# Substitutions in a minibinder against a colicin immunity protein

The target was a colicin immunity protein from Gammaproteobacteria, possibly a single domain of it.

Target sequence: MSIDKLRVYTNPNEFFTLGGSVIMKLTPQAAIGVCEIATNKNLVISRIEGFIWHCNTGKFEARLDAIWDGLVNPGNDLEKVEKNNKEAIENIKEDEKNGHNVFIITIAKKR

Starting binder, 77 residues: PSKKEMAEKAMESANEVARKNPDPSLSADQVKEIFAALGDPELGNKLAEEAYQLVKNVDPSFEILRLLRHQILKVLQ

All structures and binding outcomes here were computational predictions, and none was measured.

## Mutant 1

The starting binder served as the template, the best design so far. Helix 1 received leucine in place of Met11, tyrosine in place of Ala18 and aspartate in place of Arg19. Met11 had rested on target Ala62 and Leu64, while the other two grazed target Lys59.

Predicted affinity was far lower than the template's. Leu11 added target Arg63, Tyr18 reached target Phe60 and Asp19 met target Lys59, but helix 4 lost contacts with target Glu61 and Leu64. Reshaping one helix may have unsettled the other.

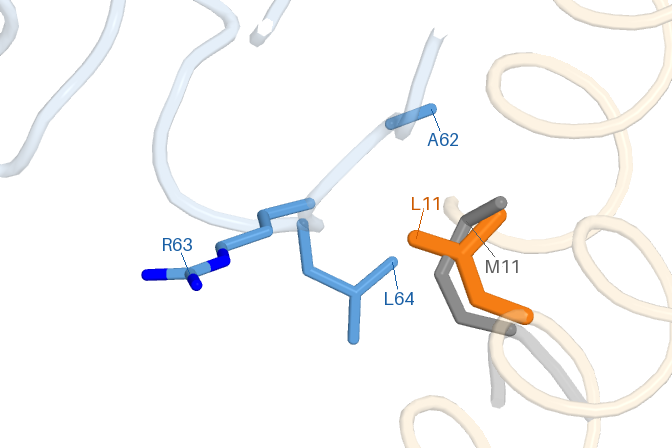
Leucine in place of Met11 beside target Ala62, Arg63 and Leu64, with the old side chain gray, the new one orange and target residues blue. In every panel, a dashed line is a polar contact in that particular model; the text goes by what most predictions agree on, which may be fewer bonds.

## Mutant 2

This mutant carried lysine in place of Met6 in helix 1, with isoleucine in place of Phe62 and lysine in place of Arg66 in helix 4. Met6 had no steady target contact. Phe62 lay against target Lys25, Phe51, Phe60 and Ile104. Arg66 formed a salt bridge with target Glu49, hydrogen-bonded to the target's Val22 backbone and touched its Phe51 and Ile104.

The effect on predicted binding was a large reduction. Ile62 kept the same neighbors, but Lys66 lacked the salt bridge, and binder His70 and Glu8 lost their contacts. Weaker pairing with target Glu49 plausibly contributed.

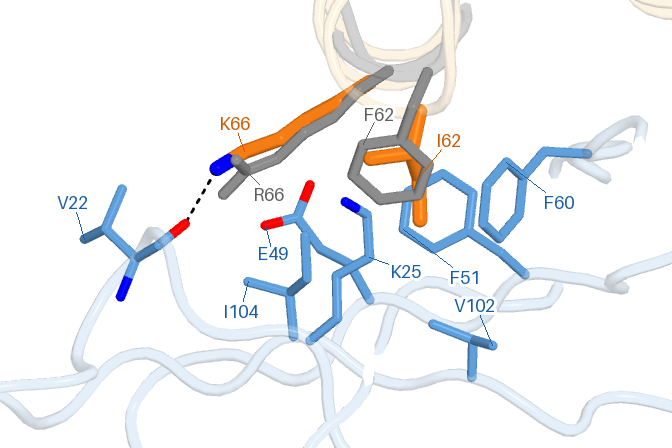
Isoleucine in place of Phe62 and lysine in place of Arg66, near target Glu49, Phe51, Phe60 and Ile104.

## Mutant 3

The substitutions were serine in place of Asn15, leucine in place of Phe62 and glutamine in place of Arg69. Asn15, in helix 1, touched target Glu61 and hydrogen-bonded to the target's Ala62 backbone. Phe62 occupied its largely hydrophobic patch. Arg69, in helix 4, hydrogen-bonded to the backbone of target Gly50 and Arg63 amid target Phe51, Ala62, Leu64 and Ile67.

The consequence for complex formation was a large predicted loss. Ser15 preserved its hydrogen bond, Leu62 lost target Ile104, and Gln69 retained only target Arg63 and Ile67. Glutamine probably lacked the reach to bridge both backbone sites, though its share of the loss was not isolated.

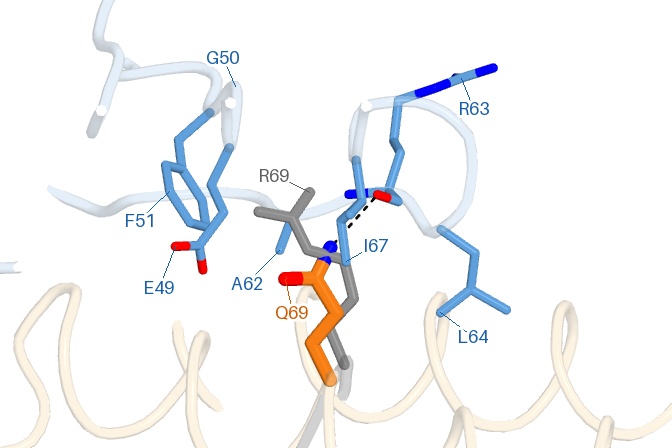
Glutamine in place of Arg69, with target Gly50, Phe51, Arg63 and Ile67.

## Mutant 4

Helix 4 received lysine in place of Leu65 and asparagine in place of Leu73. Leu65 had sat against target Phe60, Glu61 and Ala62, and Leu73 against target Leu64 and Ile67.

Following these substitutions, the complex showed severely impaired predicted binding. No reliable arrangement emerged, so new contacts could not be assigned. Polar groups were probably costly to bury on these mostly nonpolar surfaces.

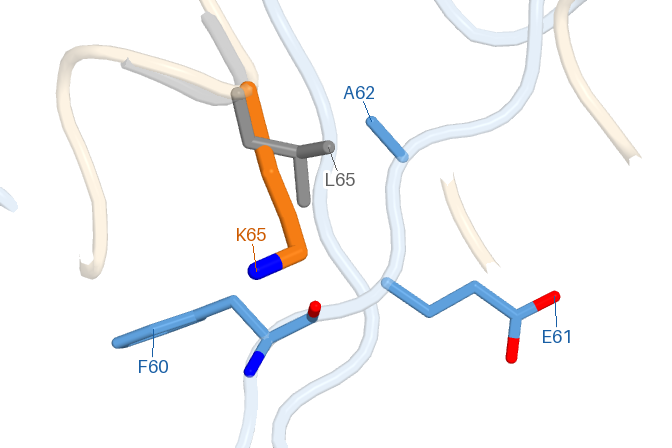
Lysine in place of Leu65, with target Phe60, Glu61 and Ala62.

## Mutant 5

Aspartate in place of Arg19 was paired with histidine in place of Arg69. Arg19 only brushed target Lys59, whereas Arg69 linked the backbone of target Gly50 and Arg63.

This variant's predicted affinity fell far below the template's, and its placement on the target was uncertain. A short, rigid histidine seemed unlikely to reproduce arginine's hydrogen bonds, but Asp19, also present in mutant 1, could have contributed.

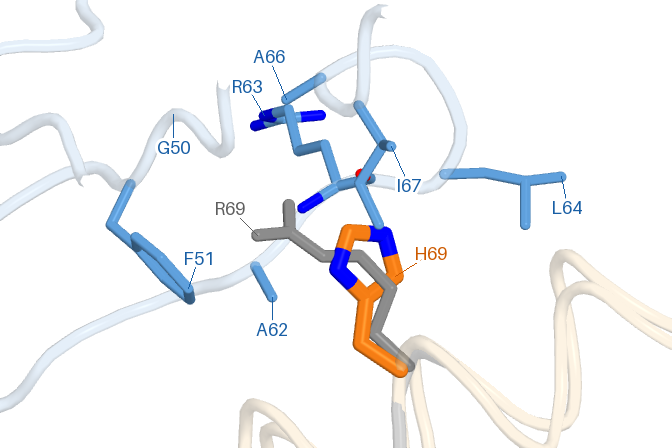
Histidine in place of Arg69, with target Gly50, Phe51, Arg63 and Ile67.

## Mutant 6

This mutant had leucine in place of Asn15, leucine in place of Phe62 and phenylalanine in place of His70. Asn15 had bonded to the target's Ala62 backbone, and Phe62 had reached target Ile104. His70, in helix 4, touched target Arg47 and hydrogen-bonded to target Glu49.

Judged against the template, the effect was a steep reduction in modelled binding. Leu62 fell short of target Ile104. Leu15 touched target Glu61 and Phe70 met target Arg47, Glu49 and Ile67, but both hydrogen bonds were gone. Nonpolar contact apparently did not compensate.

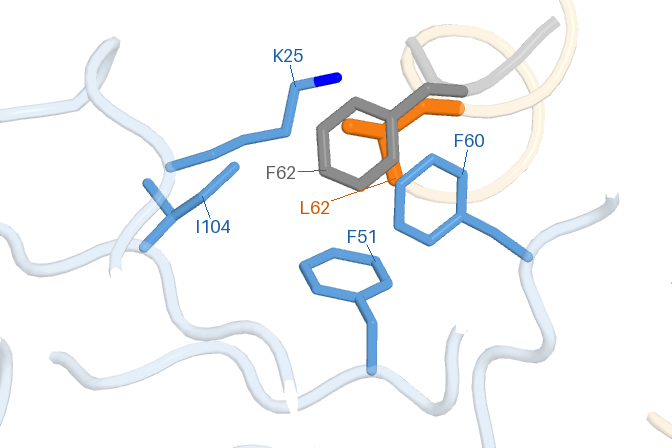
Leucine in place of Phe62, with target Lys25, Phe51, Phe60 and Ile104.

## Mutant 7

The only substitution was tyrosine in place of Asn15, the helix 1 residue that touched target Glu61 and bonded to the target's Ala62 backbone.

For complex formation, the predicted consequence was a loss. Tyr15 spread over target His54, Phe60 and Glu61 without the hydrogen bond, and binder Glu8 left target Leu64. The backbone bond appeared to be worth more than the ring's wider contact.

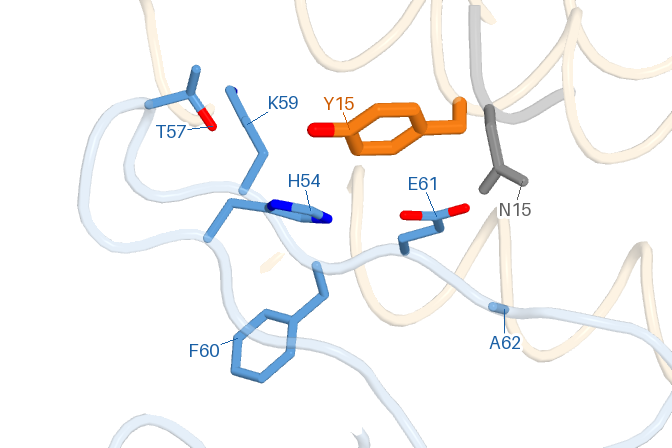
Tyrosine in place of Asn15, with target His54, Phe60, Glu61 and Ala62.

## Mutant 8

Leucine in place of Asn15 was next tested alone, at the same site beside target Glu61 and Ala62.

Afterwards, the complex showed greatly impaired predicted binding. Leu15 held no steady contact, binder Met11 lost target Ala62, and binder His70 lost target Arg47 and Glu49. Leucine resembles asparagine in size but has no side-chain hydrogen-bonding group, suggesting that this bond helped seat the whole binder.

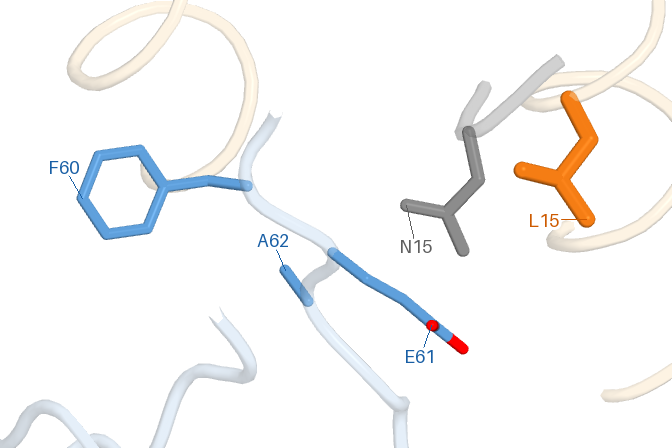
Leucine in place of Asn15, with target Phe60, Glu61 and Ala62.

## Mutant 9

Helix 4 received asparagine in place of His70, which had touched target Arg47 and hydrogen-bonded to target Glu49.

The variant's predicted affinity was similar to that of the template, which was retained. Asn70 hydrogen-bonded to target Arg47 instead, so the particular bond to target Glu49 seemed dispensable.

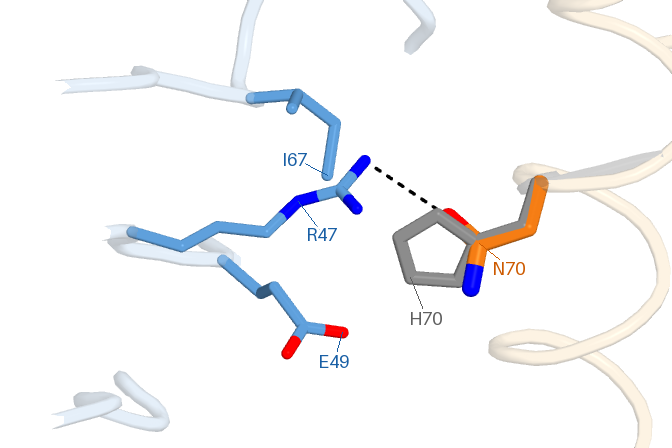
Asparagine in place of His70, with target Arg47, Glu49 and Ile67.

## Mutant 10

The substitutions were asparagine in place of Ala7, serine in place of Asn15 and isoleucine in place of Arg66. Ala7, in helix 1, lay at the fringe of target Leu64. Asn15 bonded to the target's Ala62 backbone, and Arg66 paired with target Glu49.

Their effect on computed binding was a large reduction, with no dependable model of the complex. Isoleucine could not have formed the salt bridge, and asparagine and serine favor helices poorly, but these possible causes were not separated.

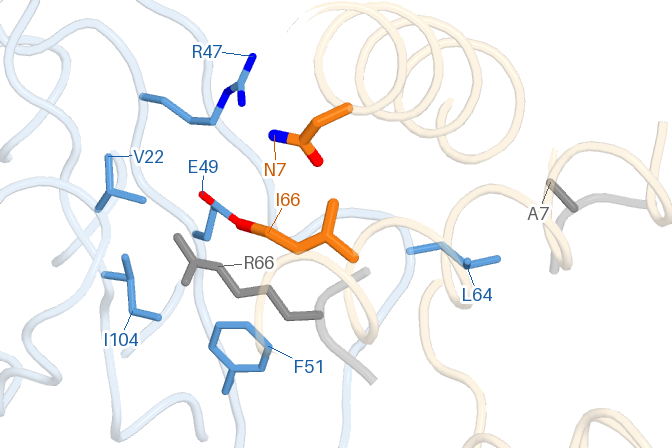
Isoleucine in place of Arg66 and asparagine in place of Ala7, with target Glu49, Phe51 and Leu64.

## Mutant 11

Helix 1 received methionine in place of Ala18, which had made only glancing contact with target Lys59.

The predicted consequence for complex formation was a gain, and this mutant became the template. Met18 also merely skimmed target Lys59, so the contacts did not explain the result. Better packing within the binder was one possibility.

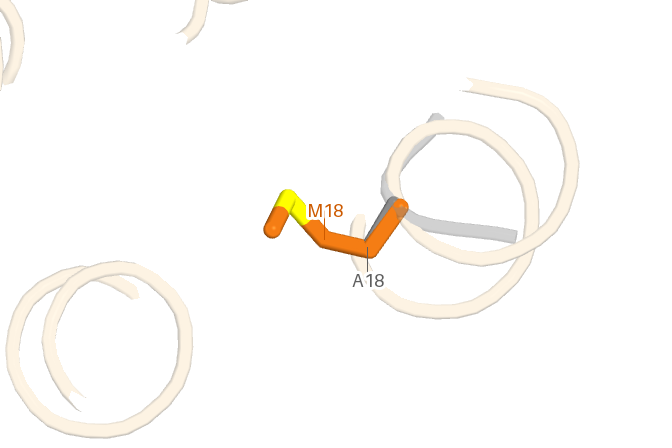
Methionine in place of Ala18, with no target residue near enough to be drawn.

## Mutant 12

On the Met18 template, helix 4 received methionine in place of Phe62, histidine in place of Arg66 and valine in place of Arg69. The originals had supplied, respectively, packing around target Phe51 and Phe60, the salt bridge to target Glu49, and backbone bonds to target Gly50 and Arg63.

Following the changes, predicted binding was severely impaired. Met62 added target Val102, and His66 made a hydrogen bond to target Glu49 instead of a salt bridge. Val69 scarcely reached the target, while binder Ile72 and Leu73 left target Leu64. Losing both arginines' polar interactions probably outweighed any added packing.

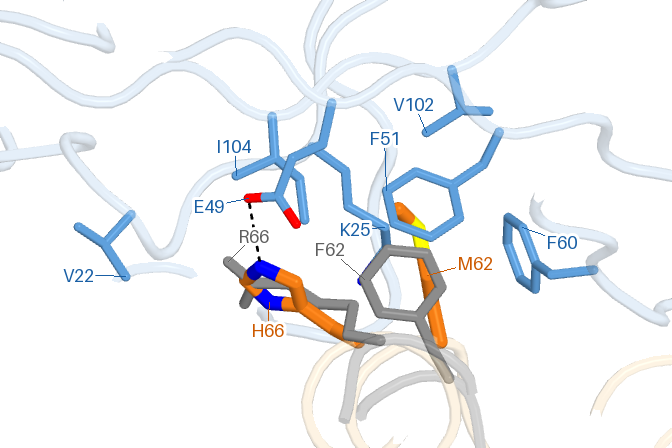
Methionine in place of Phe62 and histidine in place of Arg66, with target Glu49, Phe51, Val102 and Ile104.

## Mutant 13

Helix 4 received aspartate in place of Ser61 and tryptophan in place of Phe62. Ser61 had no steady target contact, and Phe62 lay among target Lys25, Phe51, Phe60 and Ile104.

Predicted affinity was higher than the template's, and both substitutions were carried forward. Trp62 gave up target Phe51 but hydrogen-bonded to the backbone of target Lys5, which also formed a salt bridge with binder Glu63. Asp61 brushed target Gly58 and Phe60, and binder Arg66 lost target Ile104. The new polar contacts may have helped, as may aspartate's negative charge near the helix's amino end. Neither substitution was tested alone.

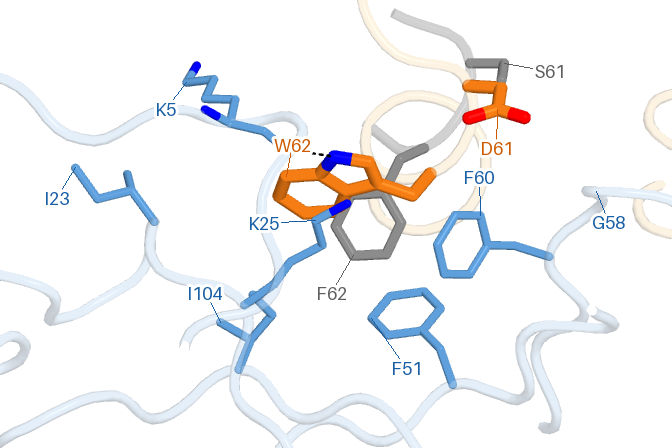
Tryptophan in place of Phe62 and aspartate in place of Ser61, with target Lys5, Lys25, Gly58 and Phe60.

## Mutant 14

The new template received tyrosine in place of Arg66, which now touched target Phe51 and Glu49 and was salt-bridged to the latter.

The effect on predicted binding was a reduction. Tyr66 kept both neighbors without the salt bridge, and binder Leu65 lost target Ala62. This single substitution suggested that arginine's charge pairing mattered beyond its bulk.

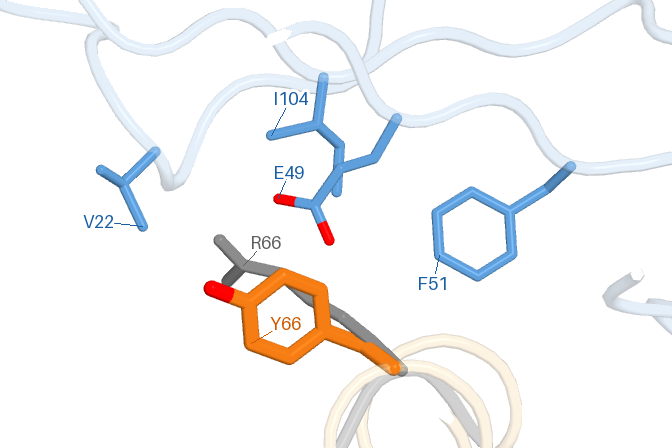
Tyrosine in place of Arg66, with target Glu49 and Phe51.

## Mutant 15

Helix 1 received serine in place of Ala7, which had only just reached target Leu64.

The consequence was a large predicted loss in complex formation, and no trustworthy binding geometry was found. So faint a contact did not account for this. Serine may have weakened the helix or put a hydroxyl in nonpolar surroundings.

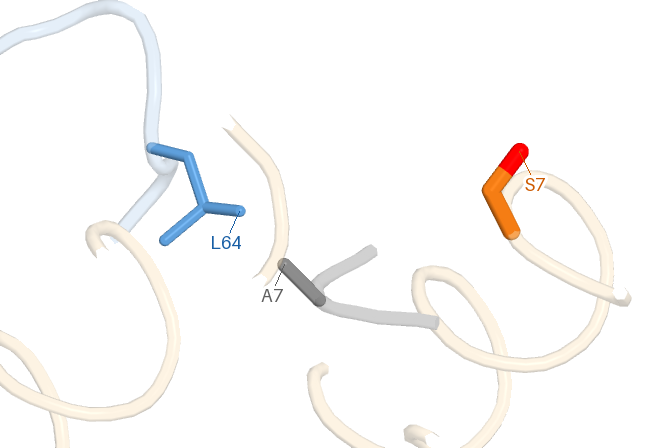
Serine in place of Ala7 near target Leu64, with the variant laid onto the earlier design's pose.

## Mutant 16

This mutant had serine in place of Asn21, a loop residue whose backbone hydrogen-bonded to target Lys59.

Following the substitution, predicted binding was essentially unchanged, and the template stood. Ser21 made the same bond, presumably because it did not depend on the side chain.

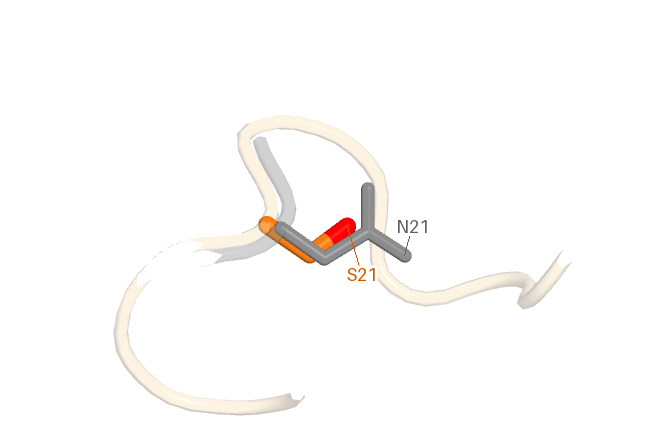
Serine in place of Asn21, with no target residue within drawing distance.

## Mutant 17

Glutamate in place of Gln53 was combined with tyrosine in place of Arg66. Gln53, in helix 3, had no steady target contact, while Arg66 paired with target Glu49.

The variant's predicted affinity was lower than the template's. Glu53 stayed out of the interface, and the contact changes repeated those of mutant 14, again pointing to the missing salt bridge.

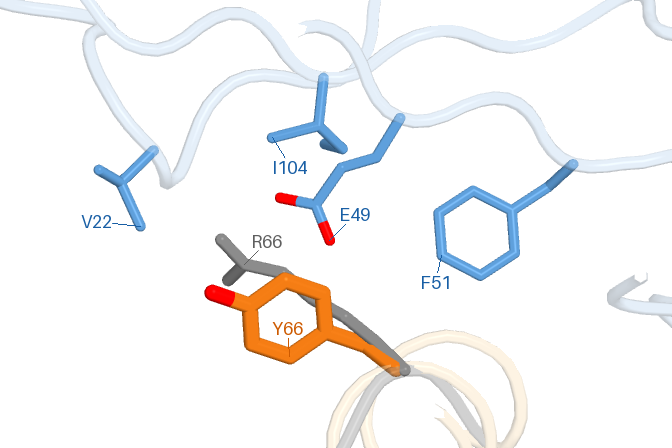
Tyrosine in place of Arg66, with target Val22, Glu49, Phe51 and Ile104.

## Mutant 18

The substitutions were lysine in place of Asp23 and aspartate in place of Pro60, both in loops, and phenylalanine in place of Trp62. Asp23 had no steady target contact, and Pro60 rested on target Lys5. Trp62 bonded to that lysine's backbone and touched target Lys25, Phe60 and Ile104.

The effect on predicted binding was an improvement, and all three entered the template. Phe62 regained target Phe51, Asp60 only grazed target Lys5, and Lys23 made no steady contact. The Trp62 hydrogen bond and binder Glu63's salt bridge disappeared, so neither seemed essential. Restored aromatic packing or the altered loop charges might have been responsible.

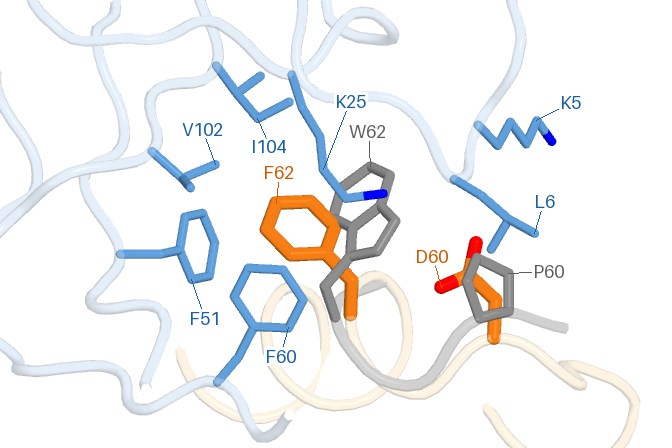
Phenylalanine in place of Trp62 and aspartate in place of Pro60, with target Lys5, Phe51, Phe60 and Ile104.

## Mutant 19

Helix 4 received proline in place of His70, the neighbor of target Arg47 and hydrogen-bond partner of target Glu49.

The predicted consequence for complex formation was no appreciable difference, and the template was kept. Pro70 made only faint contact with target Arg47 and Ile67. As in mutant 9, histidine seemed to contribute little, although proline would ordinarily strain a helix.

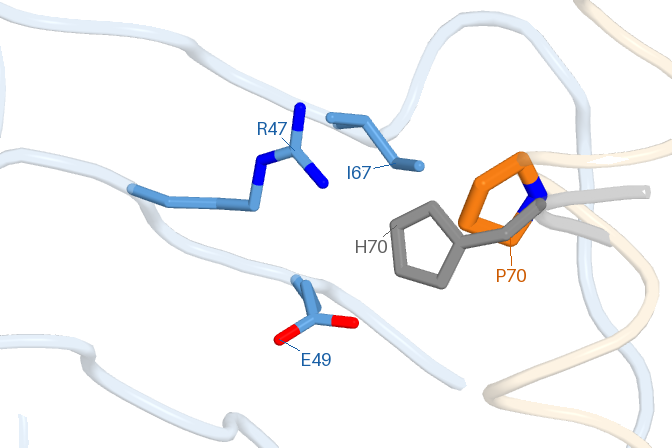
Proline in place of His70, with target Arg47, Glu49 and Ile67.

## The best design and what the predictions favored

Mutant 18 was best overall, with a confidently modelled interface and far better predicted binding than the start. It carried Met18, Lys23, Asp60 and Asp61, with position 62 back to phenylalanine.

Final sequence: PSKKEMAEKAMESANEVMRKNPKPSLSADQVKEIFAALGDPELGNKLAEEAYQLVKNVDDDFEILRLLRHQILKVLQ

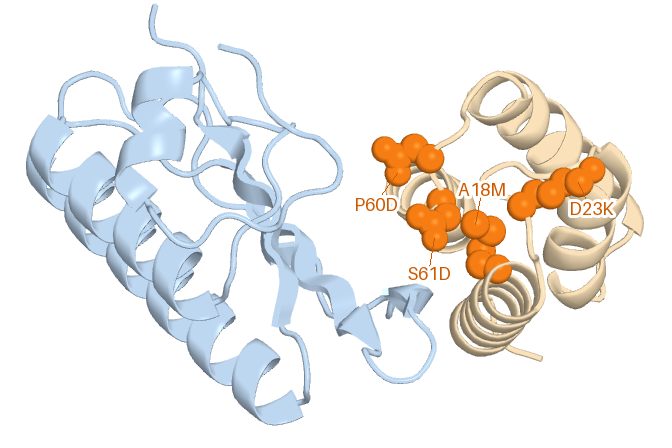
The final complex, with the target pale blue, the binder pale orange and side chains that differ from the start as orange spheres.

The retained substitutions all lay at or beyond the interface's edge, and the predictions favored preserving its core. Single substitutions supported binder Asn15, bonding to the target's Ala62 backbone, and binder Arg66, pairing with target Glu49. Evidence from combined substitutions favored binder Arg69 reaching the backbone of target Gly50 and Arg63, an aromatic ring at binder position 62 near target Phe60 and Ile104, and leucines at binder positions 65 and 73 against target Phe60 and Leu64, respectively.

Binder positions 21 and 70 tolerated the single substitutions tried. The predictions argued against polar replacements for binder Ala7 or those two leucines, against shortening binder Arg69, and against trading the polar interactions of binder Asn15 or Arg66 for hydrophobic bulk.